Student: The target is a bacterial (d)CMP kinase: MRYTKITISGKICTGKTTLFKGLQKKLKWPAFMTGQLFRDYVKEHGLNLEGAEEQNEKLTKEVDYKVRDMLHGSGNLIVDGWMSGLSANKLTDILKILLVGKDDIRYKRFAKREKISLTEAKKRVEERQNSWFTKIKKIYKISSSEFVDKKNYTLVIDTSYITTQAVLKKVLEAMK

The starting design is a 76-residue minibinder: MSRVSRLAKKLARQMKKQVRKEGPTTLPAFPDVAMRVFERFAAKYPDVTQDDMNLILFMAYVIASDFWYELMRAAQ

Predicted starting complex, target first:
């Protein structure tokens, strides 16, 4: 295969989780969803980060930097996360994927998944995404425009009108 | 202590042992050592889910990379 590692980035409800799970099952590589990894680490260590902004930022850096270190190694790895795509910049053995989708499609997917109105889905999707970009700008001084810039990625897939199976197939073909 | 935490500590010990064996002047980057040790470790625990094994890897990596950093600092 042309690549030893994969990074997956994208806005909420572009199909990142489904692609991640499909690749993990097919390739059987070590794999991290950095957001879930953060939450699992917090839970496993019994941490309470509510109202503890400094400790939250410290752990955020720990997760991001350790995952970045692993991306620079020679082994196989799949990572879902905005920072991992940007951290893998200039690495040629990594397939850097950006998933994009029309906003109205993303909101409809979220509304269906969460069983809420489209209006509430739009609100929640934008709040979560903006909250993350605000946090990352504070920690790293990186603007949201850097993360969505298609030039930072090896493969950009619009998932608005294709199946999750077709997305997986496109990625597996790119790995050859 | 959870099984995840126990196995993470066990994996970290194996990573530390391998780092000491290979030494600072002959090592590739620490990630390479960690991933080689992980592959052998994971093969011994087919009953552990992939999600749990990935968390074990990360937790062990945190422990052992801090040890590696301290070892490299002391060698300077």
């Amino acid at each position: 295969m042309r690549y030893t590692k994969i990074t997956i980035s994208g806005k909420i409800c572009t199909g990142k989780t489904t692609l991640f799970k499909g690749l993990q099952k097919k390739l059987k590589w070590p794999a991290f969803m950095t957001g879930q990894l953060f939450r699992d680490y917090v839970k496993e260590h019994g941490l309470n980060l509510e109202g503890a902004e400094e400790q939250n930022e410290k752990l955020t850096k720990e997760v991001d930097y350790k995952v970045r270190d692993m991306l620079h190694g020679s082994g196989n790895l799949i990572v879902d996360g905005w920072m991992s795509g940007l951290s893998a910049n200039k690495l040629t053995d990594i397939l850097k994927i950006l998933l994009v989708g029309k906003d109205d499609i993303r909101y409809k997917r979220f509304a269906k998944r969460e069983k809420i109105s489209l209006t509430e889905a739009k609100k929640r999707v934008e709040e979560r995404q903006n909250s993350w970009f605000t946090k990352i700008k504070k920690i790293y001084k990186i603007s949201s425009s850097e993360f969505v810039d298609k030039k930072n990625y090896t493969l950009v897939i619009d998932t608005s009108y294709i199946t999750t199976q077709a997305v997986l197939k496109k990625v597996l073909e790119a790995m050859k | 202590m959870s099984r995840v935490s126990r196995l993470a500590k066990k994996l970290a010990r194996q990573m530390k042992k391998q780092v000491r064996k290979e030494g600072p002047t002959t090592l590739p980057a620490f990630p390479d050592v960690a991933m080689r040790v992980f592959e052998r470790f994971a093969a011994k625990y087919p009953d552990v889910t992939q999600d749990d094994m990935n968390l074990i890897l990360f937790m062990a990596y945190v422990i052992a990379s801090d040890f590696w950093y301290e070892l490299m600092r002391a060698a300077q």

Where do they meet?

Tutor: The binder's third helix lays Phe58 among target Phe32, Leu37, Tyr41, Val63 and Lys66. Its second helix reaches target Pro30, Asp69 and Ser74, and its N-terminal end meets target Glu44. All structures and binding outcomes here are computed predictions, with no experiment behind them. Each step is compared with the parent, the best design so far.

Student: Would p.Ser5Gln hurt how this binder sticks to the target?

Tutor: No, it's predicted to have no real effect. Ser5, in the binder's first helix, hydrogen-bonds to target Glu44, and glutamine bonds to that residue's backbone. One polar link replaces another, and the parent stays.

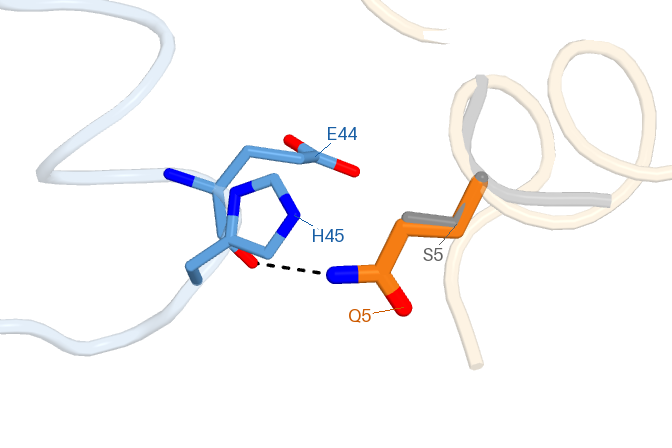
The p.Ser5Gln site with target Glu44 and His45, showing the old side chain in gray, the new in orange and target residues in blue. The close-ups each come from a single predicted structure, whose polar contacts are dashed; the text goes by what most predictions agree on, which may be fewer bonds.

Student: Tell me whether p.Met59Ile leaves binding better or worse than the parent's.

Tutor: Neither; predicted binding is about equal. On the third helix, binder Met59 rests against target Tyr41, Glu44 and His45. The shorter, branched isoleucine loses Glu44 but still meets the rings, which may be enough. Methionine stays.

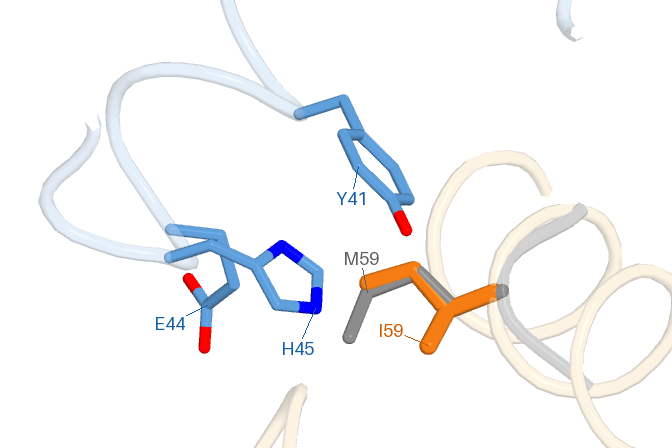
The p.Met59Ile site with target Tyr41, Glu44 and His45.

Student: For p.Tyr61Leu, which way does binding move?

Tutor: Sharply downward, in the prediction. The binder's third-helix Tyr61 lies against target Lys66, Asp69 and Met70, whereas the leucine variant cannot be placed reliably. The broad ring may help seat the helix, and it is retained.

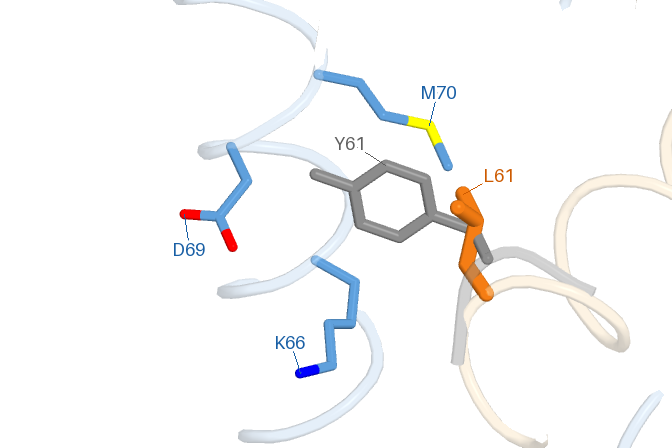
The p.Tyr61Leu variant laid onto the parent's pose, with target Lys66, Asp69 and Met70.

Student: Would p.Asp32Arg hurt binding?

Tutor: Yes, it's predicted to hurt badly. Asp32, on the binder's second helix, hydrogen-bonds to both the side chain and backbone of target Ser74. Arginine merely leans on that serine, suggesting that this loop suits a short hydrogen-bond acceptor. Aspartate stays.

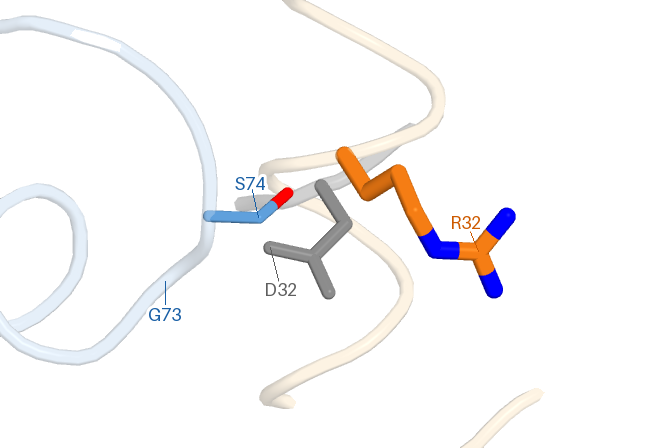
The p.Asp32Arg site with target Gly73 and Ser74.

Student: Is binding better or worse with p.Val4Asp?

Tutor: Far worse, as modelled. Val4, in the binder's first helix, sits against target Glu44. Aspartate finds no lasting contact, and the binder adopts a different pose. Repulsion between the carboxylates is a plausible cause, and valine is kept.

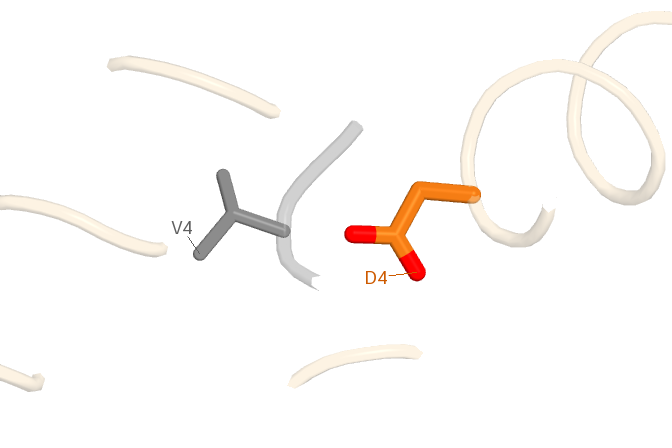
The p.Val4Asp site, with the parent binder laid onto the new pose.

Student: For p.Pro31His, indicate the direction of any change.

Tutor: Upward: predicted binding improves. The binder's second-helix Pro31 touches target Asp69. Histidine instead meets target Met70, Gly73 and Ser74 and hydrogen-bonds to the Ser74 backbone, which proline's side chain cannot do. That bond may explain the gain, though other contacts shift too. Binder Leu27, Leu57 and Phe58 gain target Asp69, Met70 and Val67, respectively, while binder Asp32 loses its backbone bond and binder Met35 and Phe38 ease away from target Pro30. This becomes the parent.

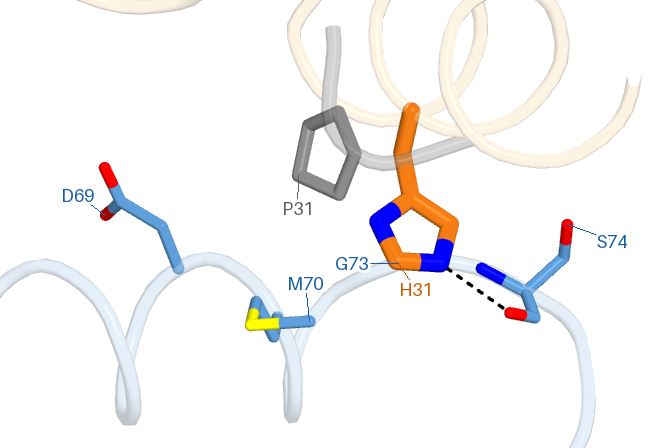
The p.Pro31His site with target Asp69, Met70, Gly73 and Ser74.

Student: Would p.Gln50Glu weaken the binder's hold?

Tutor: Yes, a large loss is predicted. Gln50, on the binder's third helix, rests on target Gln24, which glutamate only grazes. Binder Phe58 also loses target Val67, though binder Met59 gains target His45. Since the shape hardly changes, the new charge is the likely problem. Glutamine stays.

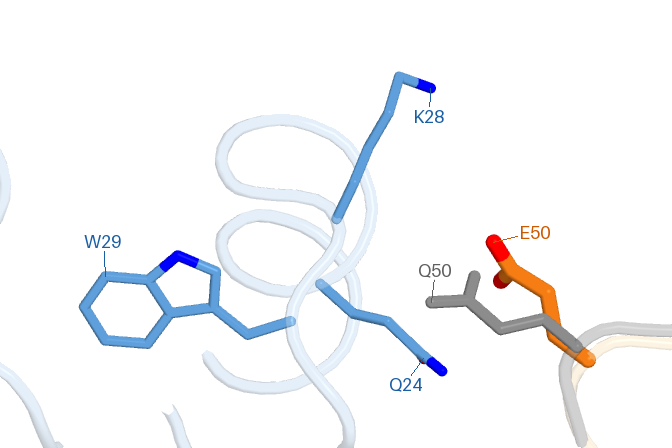
The p.Gln50Glu site with target Gln24, Lys28 and Trp29.

Student: With His31 in the binder, does p.Tyr61Leu leave binding better or worse?

Tutor: Worse, by prediction. Both side chains touch target Met70, but in the variant binder Leu57 loses target Phe32 and Met70, and binder His31 no longer nestles against target Ser74. New links from binder Asp32 to target Ser74 and binder Phe58 to target Met70 apparently fail to compensate. Tyrosine stays.

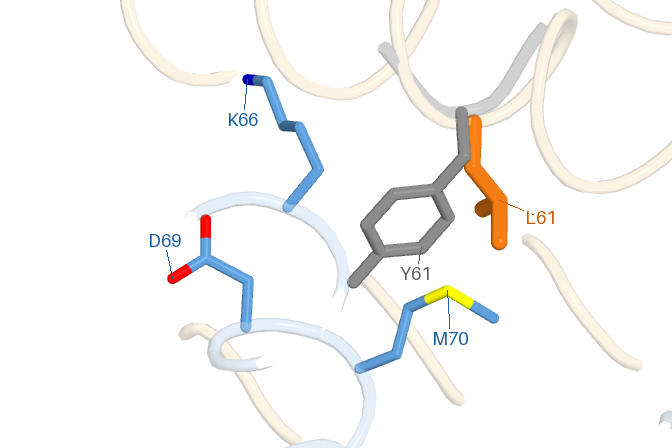
The p.Tyr61Leu site with target Lys66, Asp69 and Met70.

Student: Which direction does binding take with p.Glu39Tyr?

Tutor: Upward: it is expected to improve. Glu39, on the binder's second helix, has no stable partner on the target, while tyrosine reaches target Pro30. Aromatic rings stack well against proline, which probably accounts for the gain. The new parent carries His31 and Tyr39.

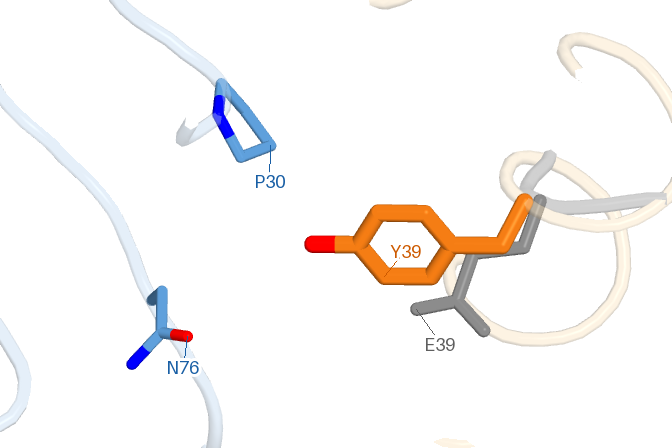
The p.Glu39Tyr site with target Pro30 and Asn76.

Student: Would p.Phe38Ile hurt?

Tutor: Yes, severely, according to the prediction. The binder's second-helix Phe38 only brushes target Pro30, and isoleucine makes no consistent contact. Elsewhere, binder Asp32 loses its bond to target Ser74, and binder Leu57 loses target Pro30 and Met70. The ring may brace the binder so that other residues line up. It is kept.

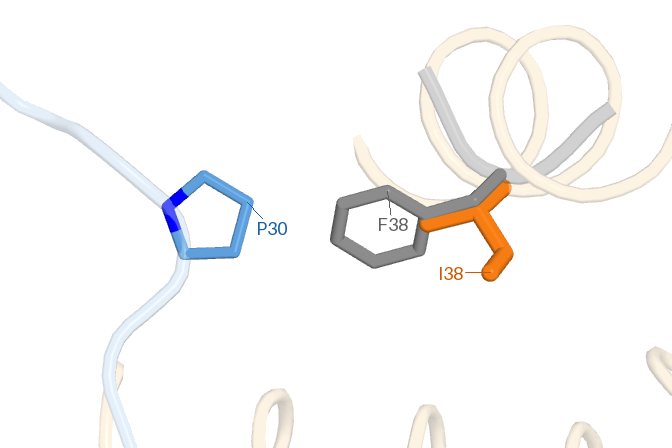
The p.Phe38Ile site with target Pro30.

Student: Tell me whether p.His31Arg binds better or worse than the parent.

Tutor: Much worse, as computed. Arginine keeps target Gly73 but gives up histidine's contacts with target Met70 and Ser74, including the backbone hydrogen bond. It may be too long to bond with a loop so close. The parent is unchanged.

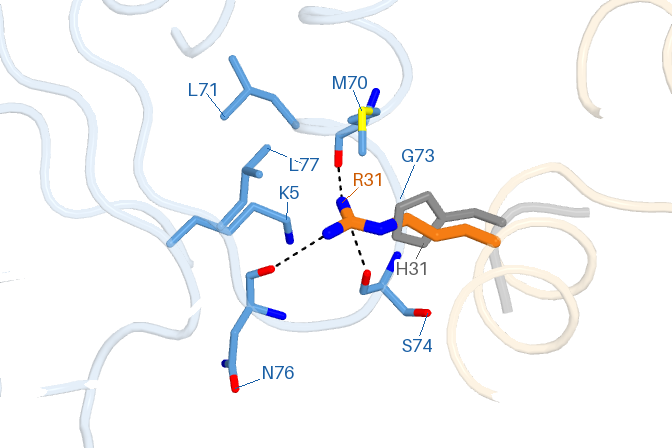
The p.His31Arg site with nearby target residues, including Met70, Gly73 and Ser74.

Student: And the direction for p.His31Asn?

Tutor: Upward: modelled binding improves. Asparagine trades histidine's contacts for hydrogen bonds to the backbone of target Asp69 and His72, and nestles against His72. Binder Asp32 regains the target Ser74 backbone, while binder Leu27 and Tyr61 pick up target His72 and Asp69, respectively. A compact amide seems to fit this loop while leaving its neighbours room. Asn31 joins Tyr39 in the parent.

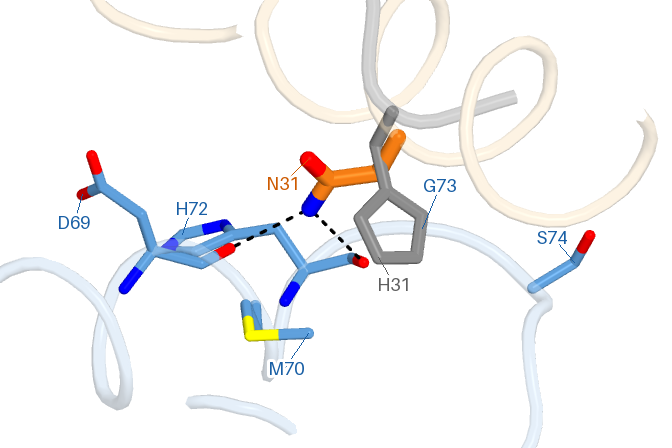
The p.His31Asn site with target Asp69, Met70, His72, Gly73 and Ser74.

Student: Would p.Ser5Tyr hurt how the binder sticks?

Tutor: No, little effect is expected. Serine's hydrogen bond to target Glu44 gives way to tyrosine lying against target His45, which binder Met59 now touches too. It looks like an even trade, and serine stays.

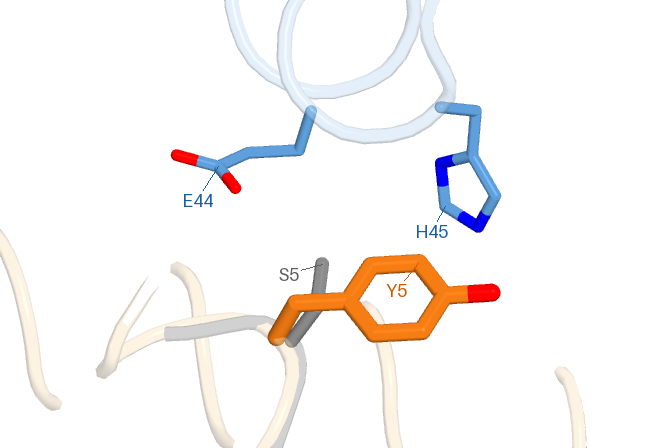
The p.Ser5Tyr site with target Glu44 and His45.

Student: Does p.Pro28Arg leave the binder holding the target better or worse than the parent does?

Tutor: Neither; the predictions are about level. Pro28, on the binder's second helix, skims target His72 and Gly73. Arginine settles against that glycine, but the contact seems to add little. It is not carried forward.

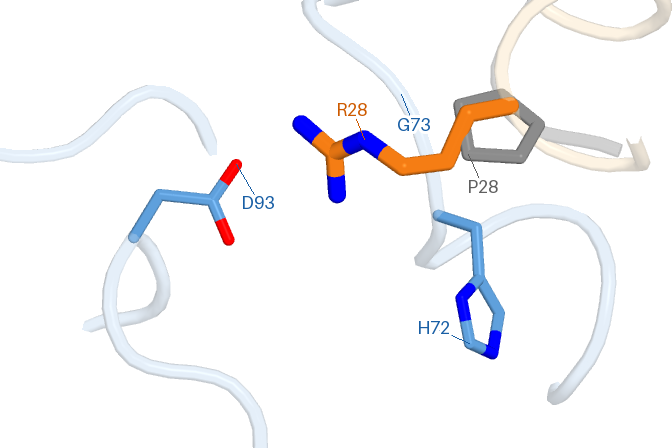
The p.Pro28Arg site with target His72, Gly73 and Asp93.

Student: For p.Tyr61His, which way does binding go?

Tutor: No shift is predicted either way. Histidine keeps tyrosine's contact with target Met70 and loses target Asp69. Given leucine's results in earlier parents, a flat ring may be what matters here. The parent keeps tyrosine.

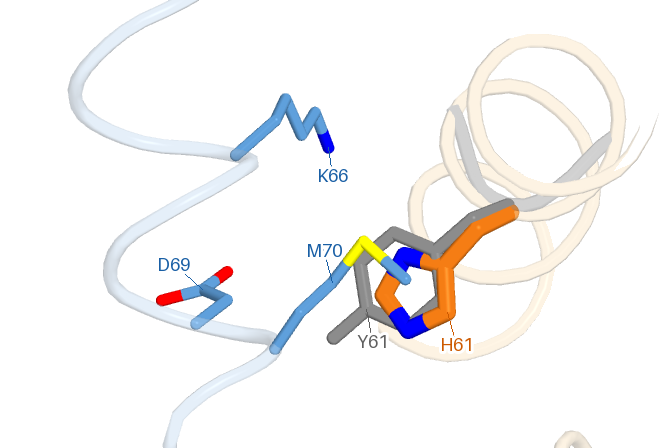
The p.Tyr61His site with target Lys66, Asp69 and Met70.

Student: Would p.Asn54Leu hurt binding?

Tutor: No, it's predicted to make no real difference. The binder's third-helix Asn54 lies along target Pro30, Ala31 and Phe32, hydrogen-bonding to the Ala31 backbone. Leucine retains only Pro30. Binder Gln50, Leu57 and Phe58 also shed contacts, while binder Pro28 gains target Gly73. The contacts don't explain why so little changes. Asparagine stays.

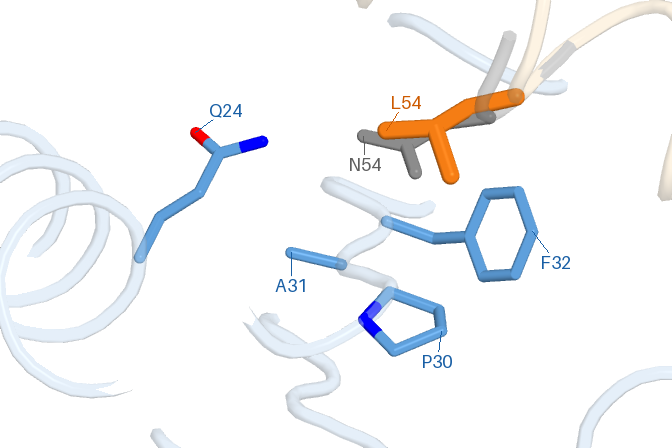
The p.Asn54Leu site with target Gln24, Pro30, Ala31 and Phe32.

Student: Which design comes out best overall?

Tutor: The one carrying p.Pro31Asn/p.Glu39Tyr, which has a confidently modelled interface and is predicted to bind far better than the start. Its sequence is: MSRVSRLAKKLARQMKKQVRKEGPTTLPAFNDVAMRVFYRFAAKYPDVTQDDMNLILFMAYVIASDFWYELMRAAQ

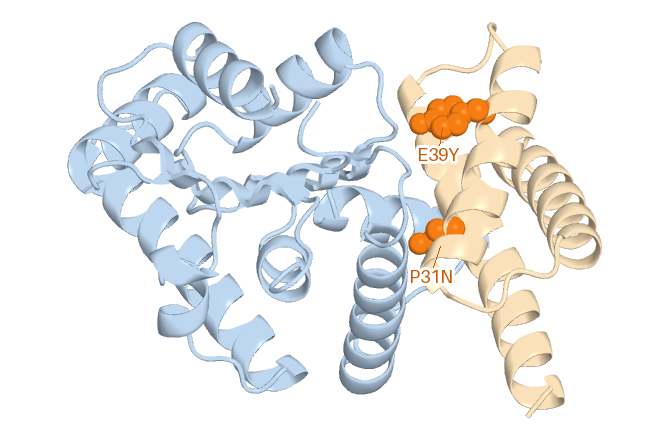
The final complex, with the target pale blue, the binder pale orange and the side chains changed by p.Pro31Asn/p.Glu39Tyr as orange spheres.

Student: So what does this target want from a binder?

Tutor: The predictions favor a hydrophobic face on the binder's third helix, with Leu57, Phe58, Met59 and a ring at 61 covering the target around Phe32, Tyr41 and Met70. Alongside, binder Ser65 and Asp66 make polar links to target Lys66. On the second helix, the predictions favor compact hydrogen-bonding residues, Asn31 and Asp32, facing the target backbone from Asp69 to Ser74. They also favor aromatics there: binder Tyr39 against target Pro30, and binder Phe38, apparently as a support.

Binder positions 5, 28, 54 and 59 tolerate the substitutions tried, without predicted gain. The predictions argue against acids at binder positions 4 and 50, arginine at 31 or 32, and branched aliphatic side chains in place of the rings at 38 and 61.